The starting design was a nanobody directed at an Acinetobacter protein containing a cyanophage baseplate Pam3 plug gp18 domain. The target sequence may represent only one domain of that protein.

Target: MAIFKIPLISTNHRVNVALGKTTYTLQFIYRVNKWFVDILDLTGEYLIAAIPMVIGDNLLGQHQHIIQGGLYVSNTNEDEAHRFSDLGQTIQLYWSE

Starting nanobody: QVQLVESGGGLVQPGGRLRLSCAASGFTSLINMMQWYRQSPGTERELVAAIMIKTGATDYGDSVKGRFTISRDNAKTTVYLEMNSLKPEDTATYYCSALAGRGQYWGRGTQVTVSS

Modelled complex:
């Protein structure tokens, strides 16, 4: 059983990633001084929208009926700040079943 | 609300081994993931290893893969880092970290020095 690091770049972007046996589109958007992630199906329909990328908690904790598993954020900034340039740098996203 | 205490650091010769421990206390049932980071002076903290506390799923940094092993005790309140085939470039302060609730918590660190 493994943890998978989601590859991120420091810009608003989309990436297709396998979460378990299903591939989704993750959309990363910075707004109101915080990173958010949307999860879309491959047709572009929103499954889960505007999840704040908060440290520690499973981002999918209330969404297990849609996606079984965990998305976890770490942030190595001492002040736990969310800067636009931090995505994929000090802010990382992990998937684990 | 989570406190972390590292131990097991020390001076070791190249090729040697060490075992680090990180004991968690406080609201430990909220811990999702525990991690080991390391940092040398003048560098950024580097992820060494991670473990999902409840499932035991692991990940490792590329430079330590195959040499280091992260594990947990049965109570899931202590994690270990077994370090084998140590090299001078492994010299660093090793920090334990926990992702718990809406926080990331850090220990004070333990020094590992690999020198002949």
């Amino acid at each position: 059983m493994a943890i998978f690091k989601i590859p991120l770049i420091s810009t608003n972007h989309r990436v297709n990633v396998a979460l378990g046996k299903t591939t989704y589109t993750l959309q990363f958007i910075y707004r109101v001084n915080k990173w958010f992630v949307d999860i879309l199906d491959l047709t572009g329909e929103y499954l889960i929208a505007a999840i704040p990328m908060v440290i520690g908690d499973n981002l999918l904790g209330q969404h297990q009926h849609i996606i079984q598993g965990g998305l976890y954020v770490s942030n190595t900034n001492e002040d736990e700040a969310h800067r636009f340039s931090d995505l994929g740098q000090t802010i990382q996203l992990y998937w684990s079943e | 609300q989570v406190q972390l205490v590292e131990s097991g650091g020390g001076l070791v010769q190249p090729g040697g081994r060490l075992r680090l421990s990180c004991a968690a206390s406080g609201f430990t049932s909220l811990i999702n993931m525990m991690q080991w980071y390391r940092q040398s002076p003048g560098t950024e903290r580097e992820l060494v290893a991670a473990i999902m506390i409840k499932t035991g799923a692991t990940d490792y940094g590329d430079s330590v893969k195959g040499r280091f092993t992260i594990s947990r005790d049965n109570a899931k309140t202590t994690v270990y880092l077994e370090m084998n085939s140590l090299k001078p470039e492994d010299t660093a302060t090793y920090y334990c970290s926990a992702l718990a609730g809406r926080g990331q918590y850090w220990g004070r660190g333990t020094q590992v020095t690999v020198s002949s």

Residues are numbered sequentially along each chain, not by an antibody scheme. Nothing was measured in the laboratory: all structures and outcomes were computed.

The binder's CDR2 lay along the target's N-terminus, where T58 formed backbone hydrogen bonds and M52, T55, A57 and D59 covered target M1 to I3. In CDR1, N32 hydrogen-bonded to the backbone of target G56 and rested against target Y72, while M33 met target I3 and Y94. CDR3 reached the target's I55–D57 loop and the strand carrying S74 and N75. From the framework, L47 contacted target Y94, and Y37 and W106 contacted target T76.

## Trial 1: position 104

The Q104→N variant was predicted to bind far more weakly than the running best, then still the starting design. In CDR3, Q104 had lain against target S74 and hydrogen-bonded to the backbone of target N75. Asparagine keeps the amide but is one carbon shorter, so it may have fallen short of that backbone, although the variant could not be placed reliably enough to tell.

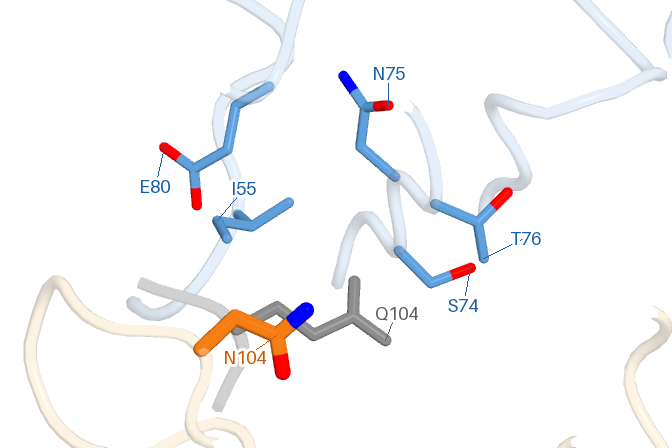
Q104→N near target I55, S74, N75, T76 and E80, with the old side chain gray, the new one orange and target residues blue. In every panel, a dashed line is a polar contact in that particular model; the description keeps to bonds found in a majority of the models.

## Trial 2: position 101

The predicted affinity for G101→R marked a large improvement, and the variant became the running best. The CDR3 glycine had shared a backbone hydrogen bond with target D57, whereas the arginine only grazed that residue. A positive charge may suit this acidic neighbor, but no salt bridge appeared, and the contacts did not explain the size of the gain.

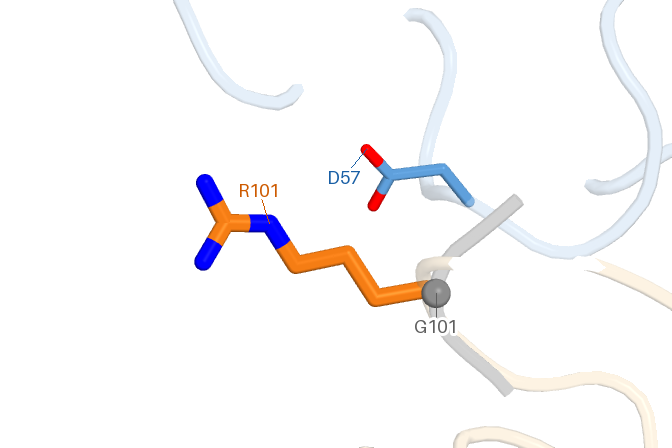
G101→R beside target D57.

## Trial 3: position 103

G103→P sharply lowered the binder's predicted affinity. The glycine had sat in light contact with target I55 and G56, and the proline variant had no dependable placement. Proline adds bulk and restricts the backbone, so CDR3 may have needed the small size or flexibility of glycine here.

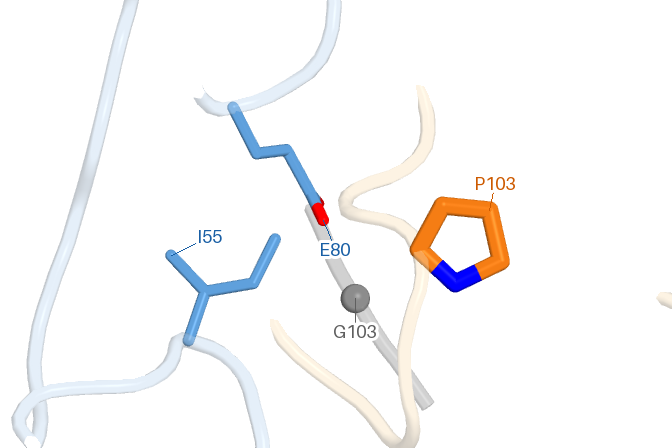
G103→P near target I55 and E80.

## Trial 4: positions 101 and 103

The R101→G/G103→R variant was expected to bind much less well than the running best. Binder G101 regained its backbone bond to target D57, and R103 formed a salt bridge with target E80. Together these did not make up for what was given away. Since the variant also undid the gain of trial 2, the effect of R103 itself remained unclear.

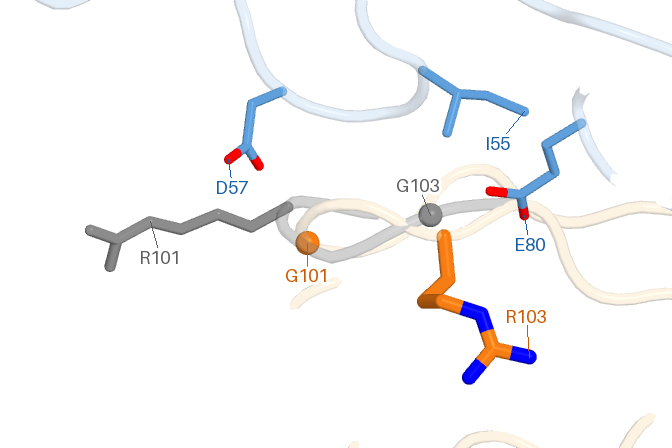
R101→G/G103→R with target I55, D57 and E80.

## Trial 5: positions 101 and 104

For R101→Y/Q104→E, modelled affinity showed a steep decline, and the binding arrangement became uncertain. Tyrosine removed the positive charge near target D57. Glutamate kept the length of Q104, which had bonded to the backbone of target N75, but could not donate a hydrogen bond. Either substitution, or both, could have been responsible.

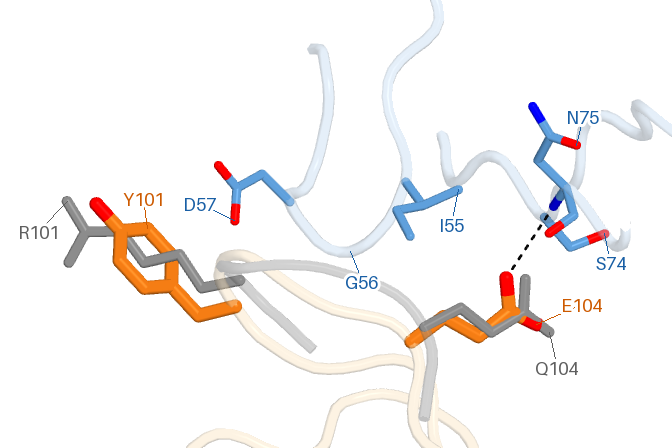
R101→Y/Q104→E with target I55, G56, D57, S74 and N75.

## Trial 6: position 100

A100→Y greatly reduced the computed affinity. The CDR3 alanine had brushed target I55, G56 and D57, while tyrosine retained only a faint contact with G56. The ring thus found no new surface, and its bulk may have kept CDR3 from settling against this loop.

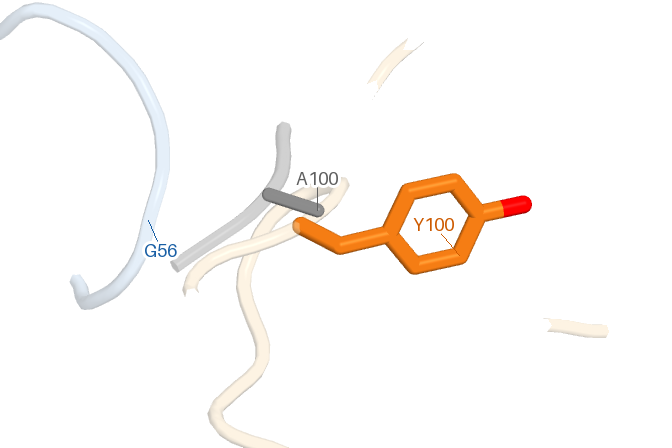
A100→Y beside target G56.

## Trial 7: position 104

The Q104→R variant was predicted to bind far more weakly than the running best and gave no trustworthy complex. Arginine can donate hydrogen bonds, but it is longer than glutamine and charged. Taken with the asparagine and glutamate variants, this suggested that the site at target S74 and N75 suited a neutral amide of glutamine's length.

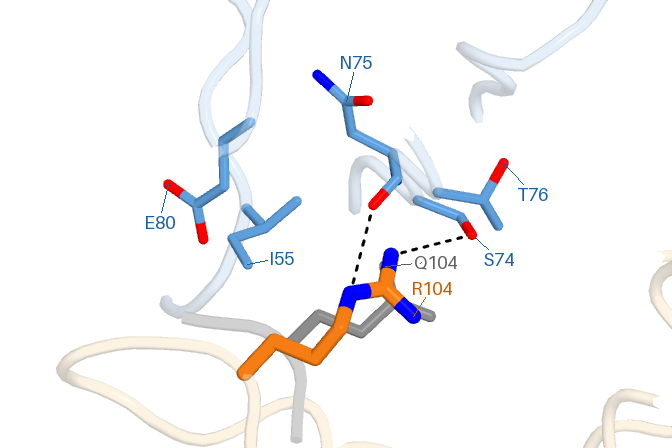
Q104→R near target I55, S74, N75, T76 and E80.

## Trial 8: position 103

Predicted affinity for G103→R, this time with R101 retained, fell well below that of the running best. The arginine again formed a salt bridge with target E80, in place of glycine's light contact with target I55 and G56. As with proline, the likely cost lay in crowding or constraining the loop, and a new charge pair did not offset it.

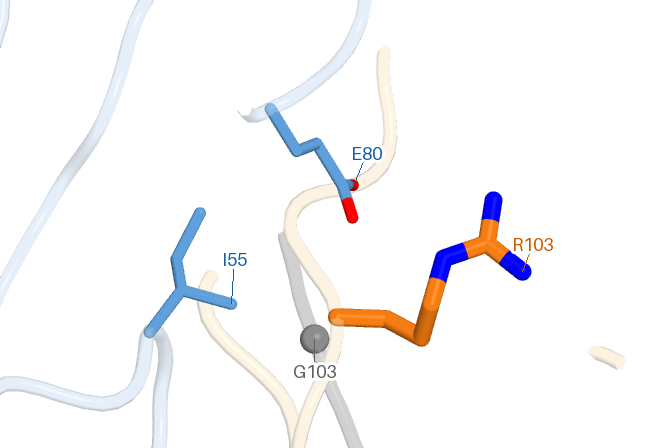
G103→R with target I55 and E80.

## Trial 9: position 99

L99→E cut the binder's expected affinity severely. The CDR3 leucine had rested against target S74, on the strand that also carries Y72. No reliable structure emerged with glutamate, but burying a charge where a nonpolar side chain had fitted would plausibly be costly.

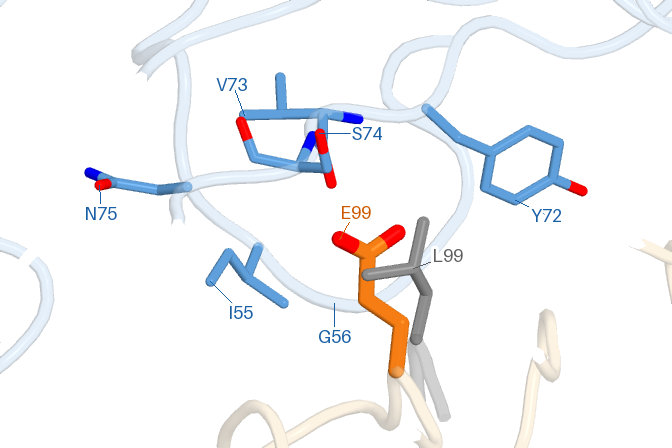
L99→E near target I55, G56 and Y72 to N75.

## Trial 10: position 102

The R102→N variant was predicted to bind more strongly than the running best and replaced it. Neither side chain held a consistent contact with the target, but binder A100 gained a backbone hydrogen bond with target D57. The effect was therefore probably indirect, with asparagine favoring a CDR3 shape that brought the two backbones together.

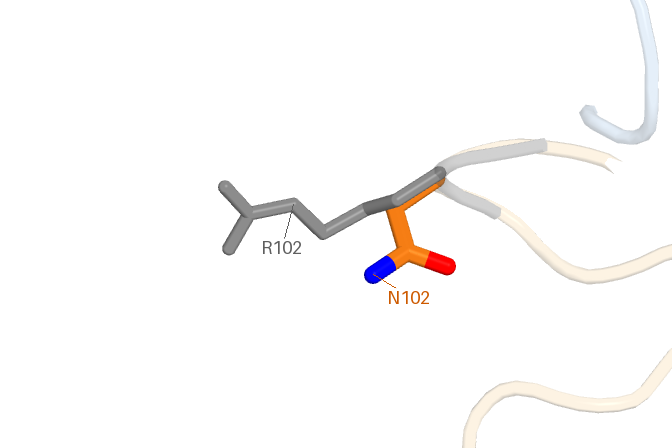
R102→N, with no target residue close enough to be drawn.

## Trial 11: positions 58 and 59

Modelled affinity for T58→V/D59→R was an improvement over the running best, and both CDR2 substitutions were carried forward. Valine kept threonine's backbone bond with target I3. Where D59 had contacted only I3, R59 also hydrogen-bonded to its backbone and lay against target K5 and Y94, despite the like charge of K5. The arginine's longer reach offered a plausible explanation, but the two contributions were not separated.

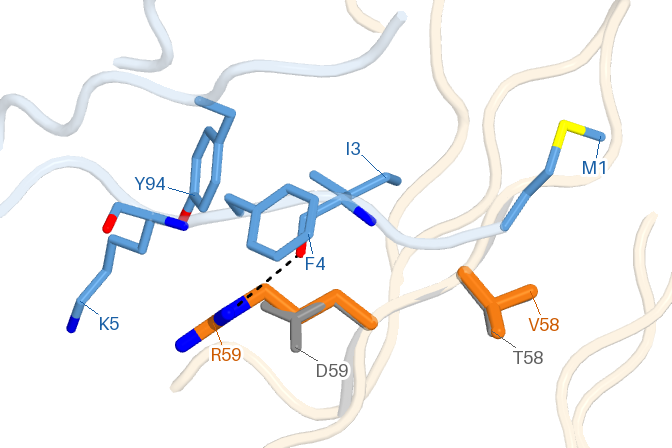
T58→V/D59→R with target M1, I3, F4, K5 and Y94.

## Trial 12: position 101

R101→G lowered the predicted affinity by a wide margin. By this stage binder R101 lay firmly against target D57, whereas glycine merely skimmed G56 and D57. The result agreed with trial 2 and suggested that the arginine helped by covering the acidic residue.

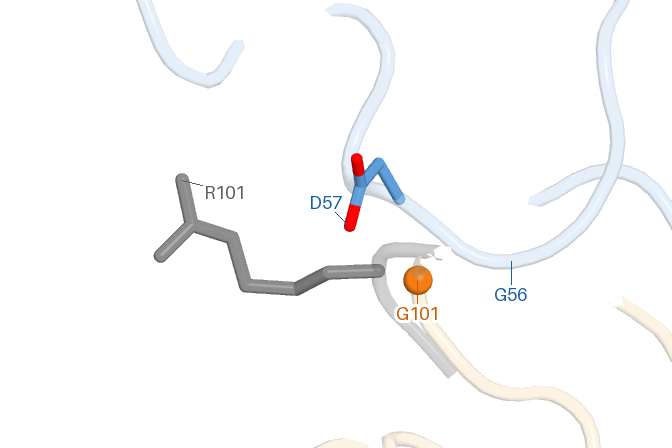
R101→G beside target G56 and D57.

## Trial 13: position 50

The A50→V variant was expected to bind much more weakly than the running best, and its position on the target was poorly defined. The CDR2 alanine had only just reached target I3, which binder M33, M52 and R59 already surrounded. There may have been no room for a branched side chain.

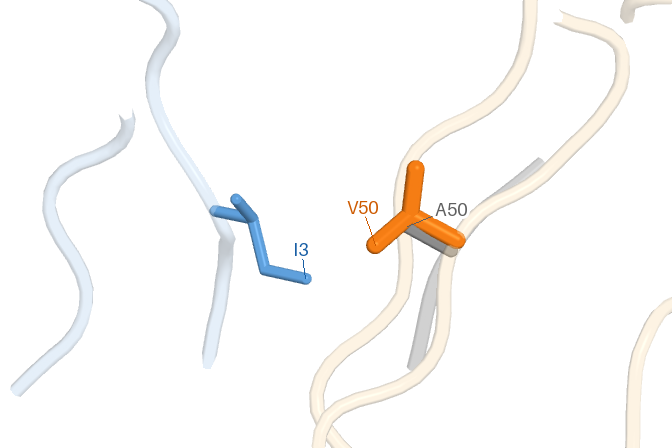
A50→V beside target I3.

## Trial 14: position 57

For A57→G, computed affinity showed a large decline. The CDR2 alanine had lain against target M1 and A2, and glycine kept no lasting contact. Binder R59 also lost its packing with target K5 and Y94, and binder A100 its bond to target D57. Removing the methyl group may have loosened CDR2 and shifted the binder as a whole.

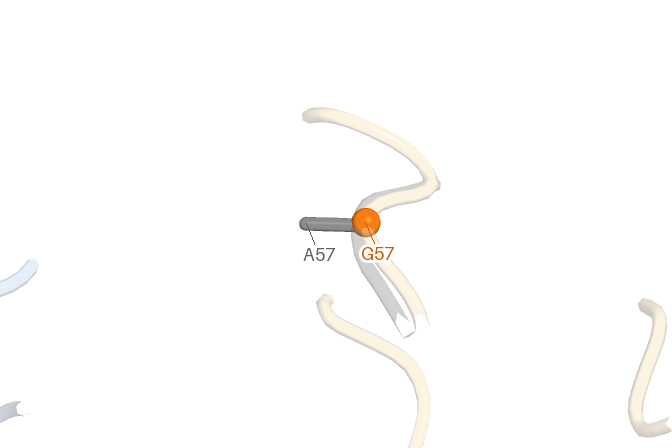
A57→G, with the old binder laid onto the new pose and no target residue close enough to be drawn.

## Trial 15: positions 59 and 103

R59→D/G103→R markedly reduced the binder's predicted affinity. Aspartate retained only the packing with target I3, giving up the hydrogen bond and the contacts with K5 and Y94. Binder R103 again paired with target E80, while A100 lost its bond to target D57. Because G103→R had already fared badly alone, the result did not establish the value of R59.

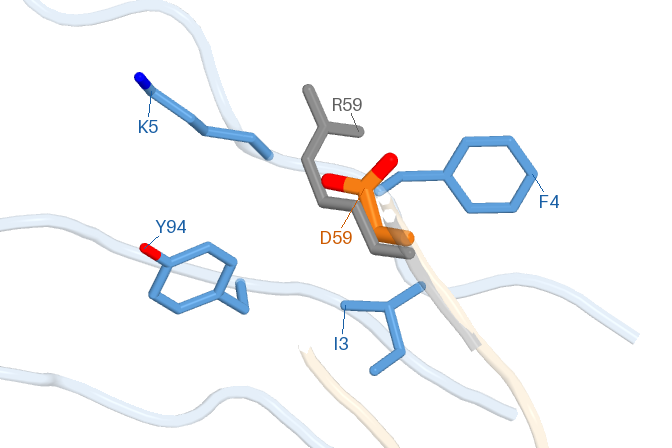
R59→D with target I3, F4, K5 and Y94.

## Trial 16: position 99

The L99→F variant was predicted to bind far less strongly than the running best. Phenylalanine kept leucine's contact with target S74 and also reached G56 and Y72. However, binder N32 lost its hydrogen bond to target G56, and M33 its packing with target Y94. The ring apparently gained contacts by displacing CDR1, so nonpolar character alone was not enough here.

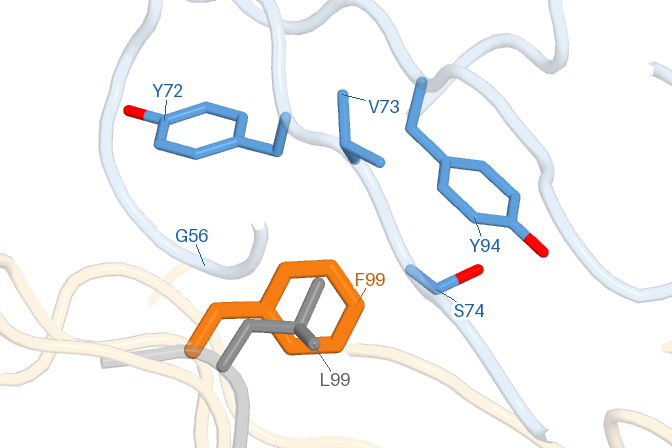
L99→F with target G56, Y72, V73, S74 and Y94.

## The final design and the target's preferences

The best design overall was that of trial 11, carrying T58→V/D59→R/G101→R/R102→N. Its interface was modelled with confidence, and it was predicted to bind far more strongly than the starting nanobody.

Final nanobody: QVQLVESGGGLVQPGGRLRLSCAASGFTSLINMMQWYRQSPGTERELVAAIMIKTGAVRYGDSVKGRFTISRDNAKTTVYLEMNSLKPEDTATYYCSALARNGQYWGRGTQVTVSS

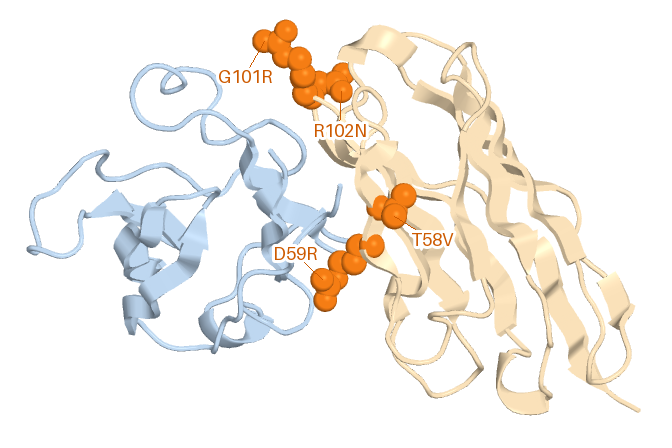
The final complex, with the target pale blue, the binder pale orange and side chains that differ from the start as orange spheres.

At the target's N-terminus, the predictions favored alanine at binder position 57 against M1 and A2, and a small residue at 50 beside I3. They also favored the pair V58 and R59, which bonded to the backbone of target I3 and reached K5 and Y94. Binder N32, M33, Y37, L47, M52, T55 and W106 supplied much of the remaining, largely nonpolar interface, but were never varied.

Along target S74 and N75, the predictions favored leucine at binder position 99 and glutamine at 104. At the target's I55–D57 loop, they favored a compact A100 with its backbone bonded to D57, arginine at 101, asparagine at 102 and glycine at 103. They argued against added bulk at 50, 99, 100 and 103, glycine at 57 or 101, a negative charge at 99, and a shorter or charged side chain at 104. New contacts, even a salt bridge to target E80, were no advantage when they appeared to come at the expense of the existing fit.